# Side-chain changes in a nanobody designed against a DUF192 domain protein

The target is a DUF192 domain-containing protein from a Candidatus Aenigmatarchaeota archaeon.

Target sequence: MDSYKKIEALKQELGLHKVEIARTYLQQSFGLMFRKSIPDDYGMWFEFKKPKNVLVHTWFMRFPIDIWFFDANFKLIGVVKCLKPWRVVRMDNVKAVLETKCRR

Starting nanobody, numbered sequentially rather than by an antibody scheme: QVQLQESGGGLVQAGGSLRLSCAASGSSSGLLFMDWDRQAPGKQRELVATITSGGDTTYADSVKGRFTISRDNAKNTVYLQMNSLKPEDTAVYYCNATYRWAPNIAFFYWGQGTQVTVSS

All structures and binding outcomes here are computed, and none has been tested experimentally.

## The CDR3 loop and its adjoining strand

If A102L is applied to the binder, binding is predicted to fall sharply. In the parent, the starting design, A102 only grazes target Q28. The variant has no reliable bound structure, and that faint original contact does not explain why leucine fares so badly.

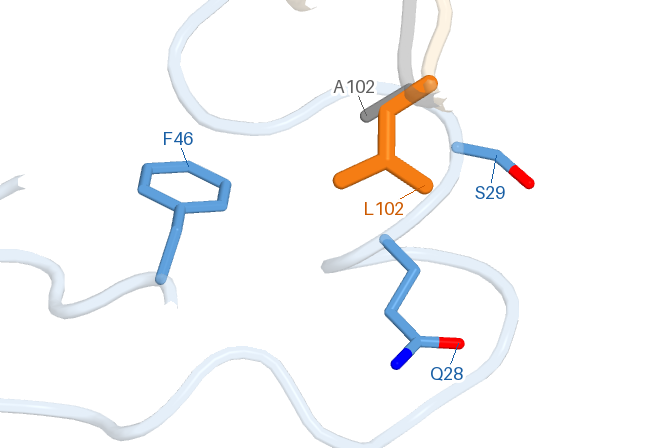
A102L near target Q28, S29 and F46, with the old side chain in gray, the new one in orange and target residues in blue. Each close-up shows one of several predicted models, with close polar atoms joined by dashes; a bond that most other predictions lack is treated as absent in the text.

The I105V/F107D variant's predicted affinity decreases greatly, and its placement on the target is uncertain. Binder I105 lies against target F46 and F48, and F107 against target F48, K52 and V54. Valine shortens one hydrophobic side chain and aspartate replaces the other with a charge, so either could weaken the packing around F48.

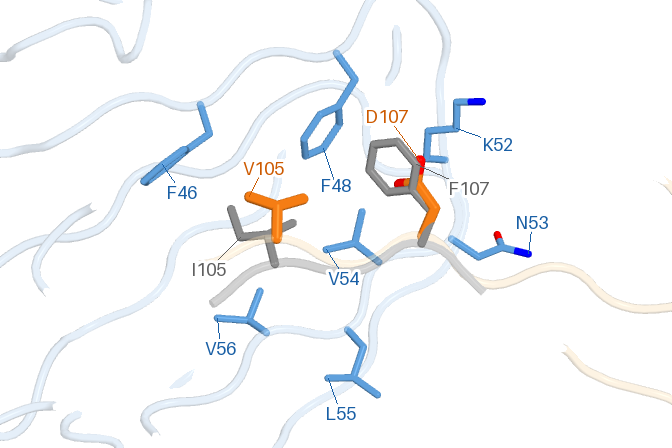
I105V/F107D laid onto the parent's pose, with target F46, F48, K52 and V54.

Making F107W/F108H in the binder sends predicted binding far down, with no dependable pose. The parent's F108 rests on target N53, V54 and R90, and its backbone hydrogen-bonds to N53. Tryptophan may crowd the site at 107, or the more polar histidine may pack poorly at 108; the pair does not separate these possibilities.

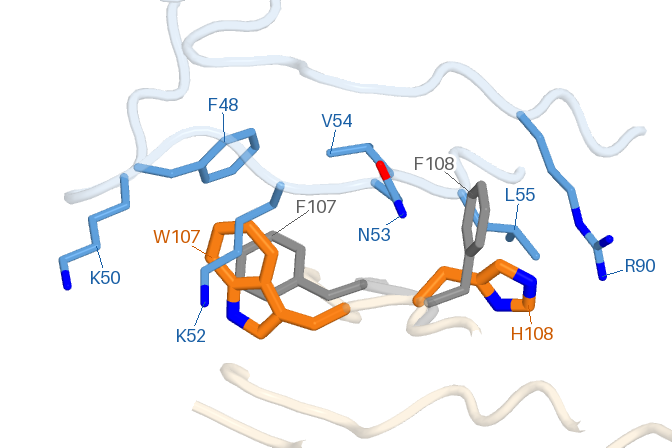
F107W/F108H laid onto the parent's pose, with target F48, K52, N53, V54 and R90.

The T98V/I105L variant's modelled affinity appears much lower than the parent's, and no convincing complex forms. Both changes are modest: binder T98, which just brushes target L55, loses its hydroxyl, while the branch point of residue 105 moves. Shape may matter against target F46 and F48, although neither change can be blamed alone.

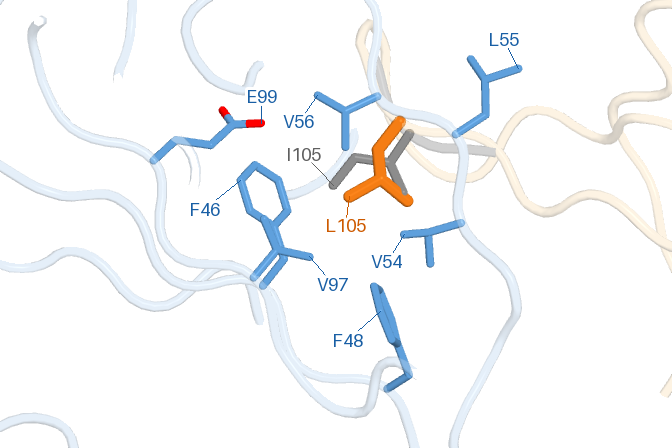
I105L with target F46, F48, V54 and L55.

Following A102F, predicted binding is enhanced, and this variant becomes the parent. Where alanine hardly reached the target, phenylalanine packs against target A22, G31 and F46. Binder N104 also gains contact with target M33, while W101 loses target Q28. The ring plausibly covers unused surface, though bulk alone cannot be the reason, given the result with leucine.

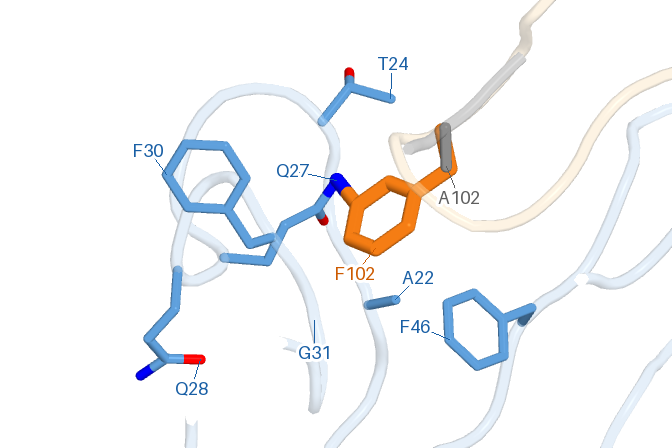
A102F with target A22, Q28, G31 and F46.

For binding to the target, A106T is predicted to be highly detrimental. Binder A106 sits against target L55 and hydrogen-bonds to it backbone to backbone, as paired strands do. The variant cannot be positioned with confidence, perhaps because a branched side chain does not fit where the chains run so close.

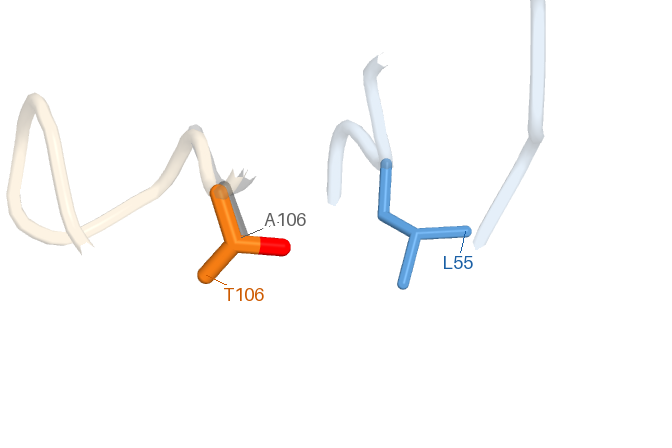
A106T beside target L55.

If N104F is applied, binding is expected to drop steeply, and the binding mode becomes uncertain. Binder N104 touches target M33 and H57, pairs its backbone with H57 and hydrogen-bonds to target E99. Phenylalanine has no polar side-chain group to offer E99 and probably needs more room than the site allows.

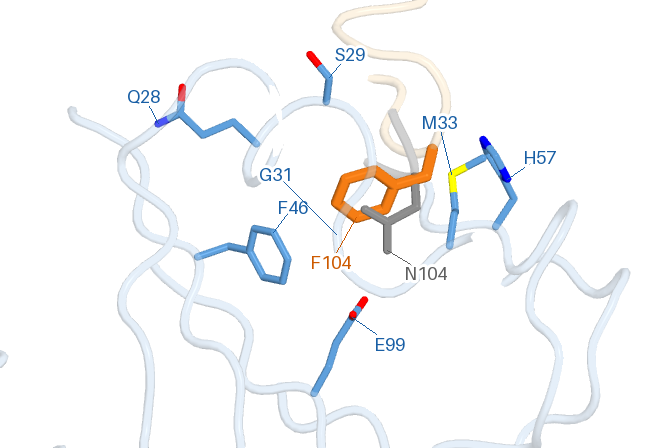
N104F with target M33, F46, H57 and E99.

The F102L/P103N variant's predicted affinity increases, and both changes are carried forward. L102 lies along target A22, R23 and T24, giving up the ring's contacts with G31 and F46. Binder P103 had touched target F30 and M33, with a backbone hydrogen bond to H57. N103 instead packs on target F30, G31 and F46 and hydrogen-bonds to the G31 backbone. Elsewhere, binder L32 meets target W59, T98 meets target L55, and N104 adds a bond to the target H57 backbone while losing M33.

This sequence differs from the A102L variant only at 103, so asparagine is what makes leucine workable, possibly by freeing the backbone from proline's constraint. Whether leucine outperforms phenylalanine beside N103 is untested.

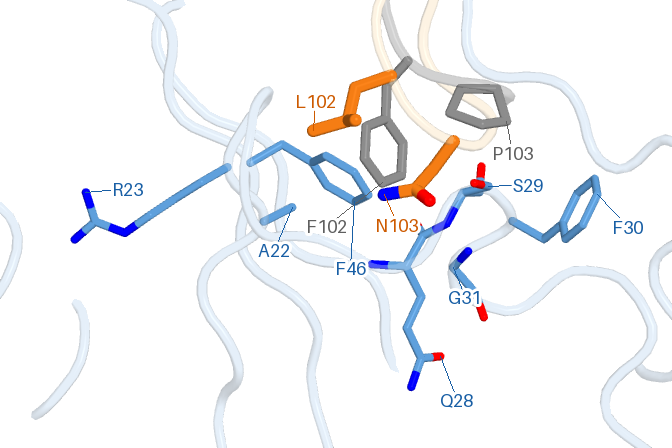
F102L/P103N with target A22, R23, F30, G31 and F46.

## CDR1 and CDR3 around the target's L55 strand

If you make L32I/F108W, predicted binding goes down. Binder I32 still contacts target W59, as leucine did. W108 keeps the backbone pairing with target N53 and the packing on N53 and R90, but no longer rests on V54. The larger ring may sit less well, although a cost from L32I cannot be excluded.

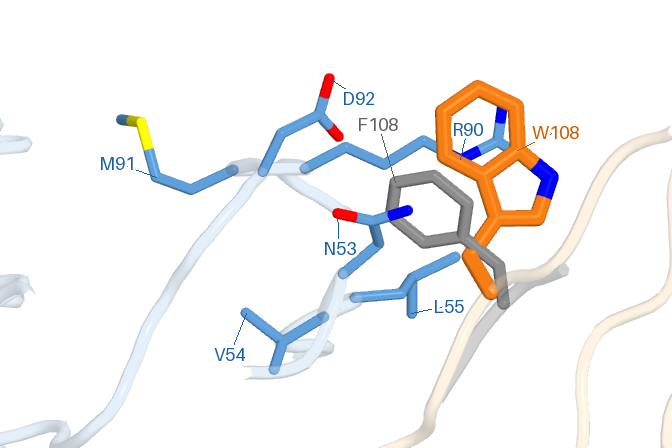
F108W with target N53, V54, L55 and R90.

The F33L variant's computed affinity seems far lower than the parent's, and it has no trustworthy pose. Binder F33, in CDR1, packs against target L55, which binder T98 and A106 also touch. Leucine remains hydrophobic, so the loss suggests a need for the ring's reach or flat shape.

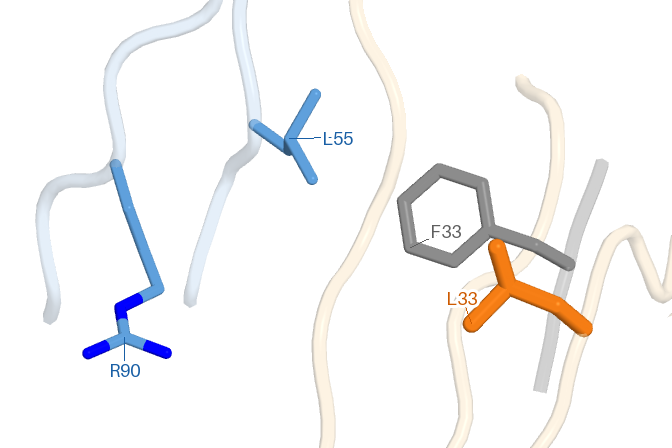
F33L with target L55 and R90.

Following N104H, predicted binding is greatly reduced. Histidine preserves the backbone pairing with target H57 and the hydrogen bond to E99, and adds packing on target F46, but lacks asparagine's additional bond to the H57 backbone. Binder L32 also loses target W59, and L102 loses target A22 and R23. Together with N104F, this suggests that a ring here displaces the loop even when it can bond to E99.

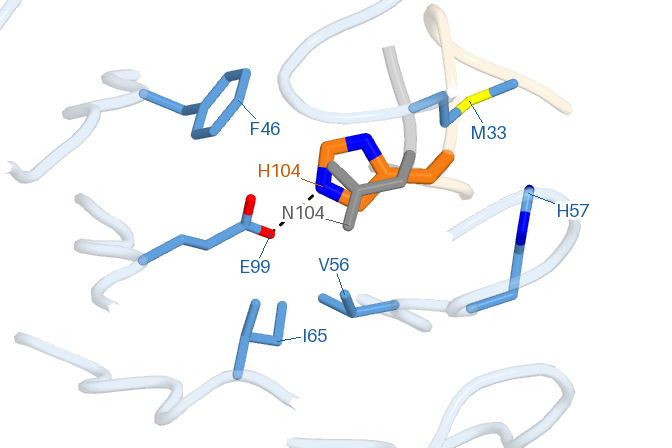
N104H with target F46, H57 and E99.

## The CDR3 surface from target T24 to R90

For binding to the target, W101Y is predicted to be beneficial, and it is retained in the parent. Tryptophan packed against target F46 and F48; tyrosine keeps F48 and touches target T24 instead of F46. Binder L102 now reaches target F46, and N104 reaches target M61. The smaller ring may leave its neighbours room to settle against the target.

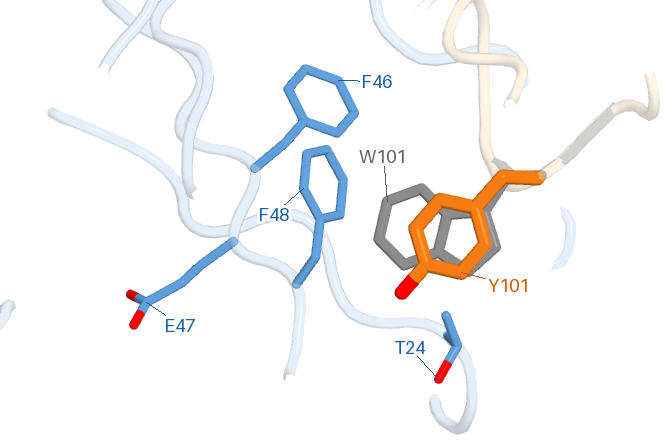
W101Y with target T24, F46 and F48.

If F108L is applied, binding is predicted to fall markedly. Leucine keeps phenylalanine's backbone bond to target N53 and its contacts with N53, V54, L55 and R90, so the local contacts do not explain the result. Farther away, binder L102 loses target T24 and N104 loses target M61, which may reflect a shift of the whole loop.

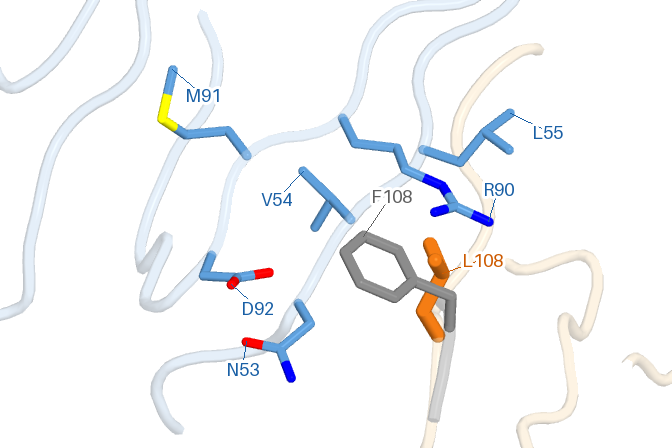
F108L with target N53, V54, L55 and R90.

The Y101N variant's predicted affinity decreases sharply, leaving no well-defined complex. Asparagine is short and polar, and is unlikely to span target T24 and F48 as tyrosine does. Since tryptophan also supports a bound pose, position 101 appears to need an aromatic ring, or at least a sizeable nonpolar face.

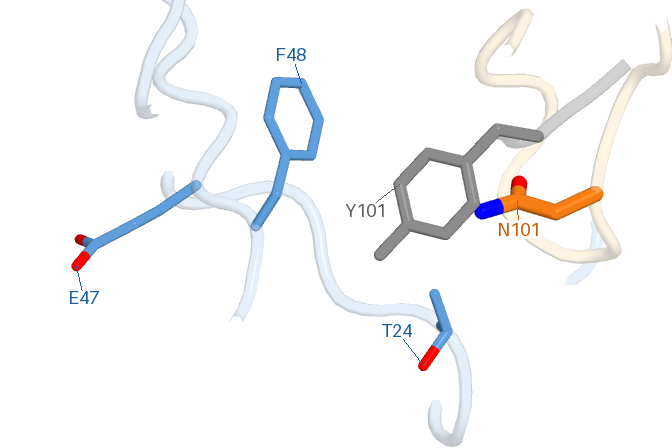
Y101N laid onto the parent's pose, with target T24, E47 and F48.

Making A106L/F108D drives modelled binding far down, and the binder has no settled placement. Leucine adds bulk where binder A106 pairs closely with target L55. Aspartate could in principle attract target R90, but it removes the ring that covers target N53, V54 and L55. Each position has already proved sensitive alone, so either change may suffice.

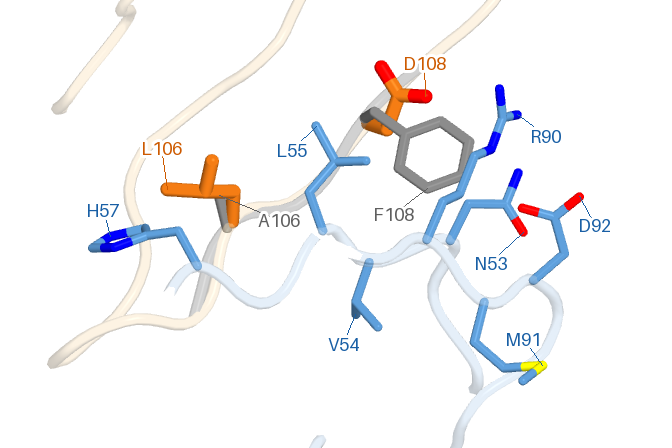
A106L/F108D with target N53, V54, L55 and R90.

## Positions across CDR1, CDR2 and CDR3

The T58N variant's predicted affinity appears about the same as the parent's, and the parent is kept. Neither threonine nor asparagine at this binder CDR2 position makes a persistent contact with the target, consistent with a neutral exchange of small polar residues.

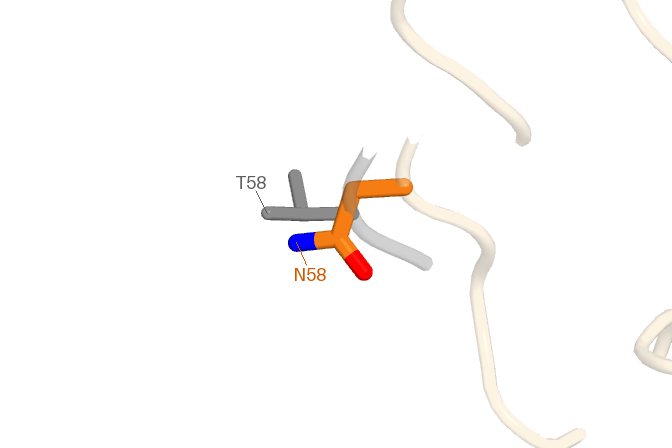
T58N, with no target residue close enough to be drawn.

Following N103W/I105W, predicted binding is severely reduced, with no credible pose. In the parent, N103 hydrogen-bonds to target S29 and the G31 backbone, while I105 fits against target F46, F48 and V56. The tryptophans remove that amide and add considerable bulk on both sides of binder N104. Crowding is likely, but cannot be assigned to one position.

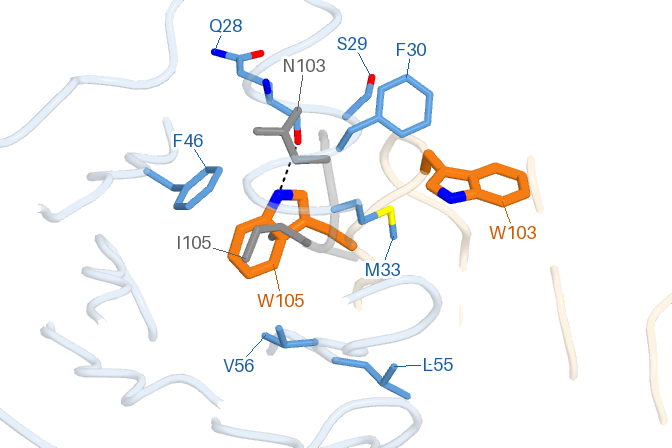
N103W/I105W with target S29, F30, F46 and V56.

For binding to the target, F33I is predicted to be strongly detrimental, and the complex is again poorly defined. Like leucine, isoleucine is hydrophobic but lacks the ring that binder F33 lays on target L55. The agreement suggests that phenylalanine's shape matters, whether for that contact or for supporting the binder's own loops.

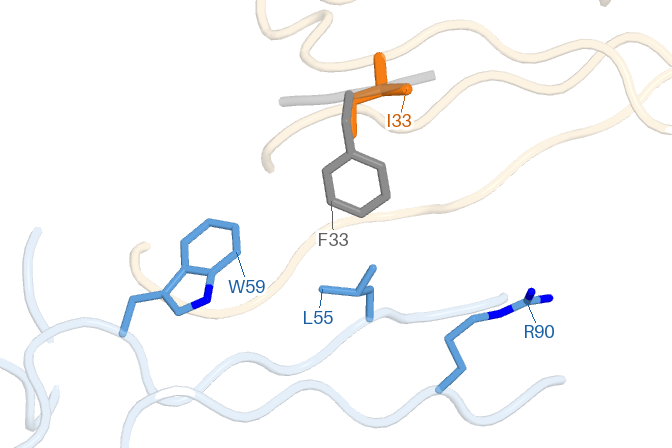
F33I with target L55, W59 and R90.

If L102G is applied, binding is expected to go down substantially. Leucine covers target A22, R23, T24 and F46, whereas glycine only skims target S29. Binder I105 gains target V54, but N104 loses target M61. The lost packing and glycine's added flexibility probably both loosen the loop.

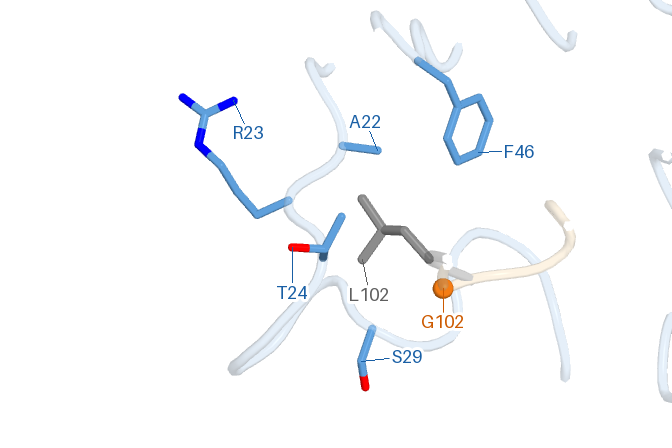
L102G with target A22, R23, T24, S29 and F46.

## What the predictions favor against this target

The best design carries W101Y/A102L/P103N relative to the start. It is predicted to bind far better, and its interface is modelled with confidence.

Best design: QVQLQESGGGLVQAGGSLRLSCAASGSSSGLLFMDWDRQAPGKQRELVATITSGGDTTYADSVKGRFTISRDNAKNTVYLQMNSLKPEDTAVYYCNATYRYLNNIAFFYWGQGTQVTVSS

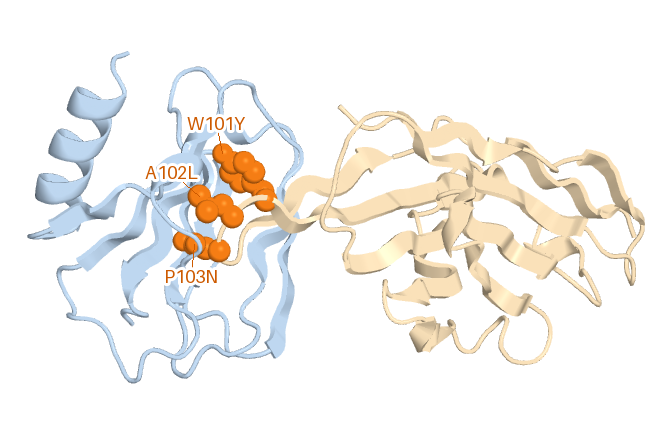
The whole final complex, with the target in pale blue, the binder in pale orange and the side chains that differ from the start as orange spheres.

The predictions favor a CDR3 that runs along the target strand, with binder N104, A106 and F108 bonding through their backbones to target H57, L55 and N53. Along this stretch they prefer a small polar residue at 104, facing target E99, alanine at 106 and phenylalanine at 108. Binder I105 and F107 supply hydrophobic packing around target F48, although they were changed only in combinations.

The gains come from binder positions 101 to 103. The preferred set is tyrosine against target T24 and F48, a substantial hydrophobic side chain against target A22 to T24 and F46, and asparagine bonding to target S29 and G31. These positions are interdependent, since leucine at 102 is favored beside asparagine but not beside proline. In CDR1, the best design keeps F33 on target L55, L32 on target W59 and an unvaried salt bridge from D35 to target R90.

The binder changes to avoid are rings at 104, larger side chains at 106, aliphatic replacements for F33 or F108, and truncation of 101 or 102. Even conservative changes at these contacts can carry a large predicted cost.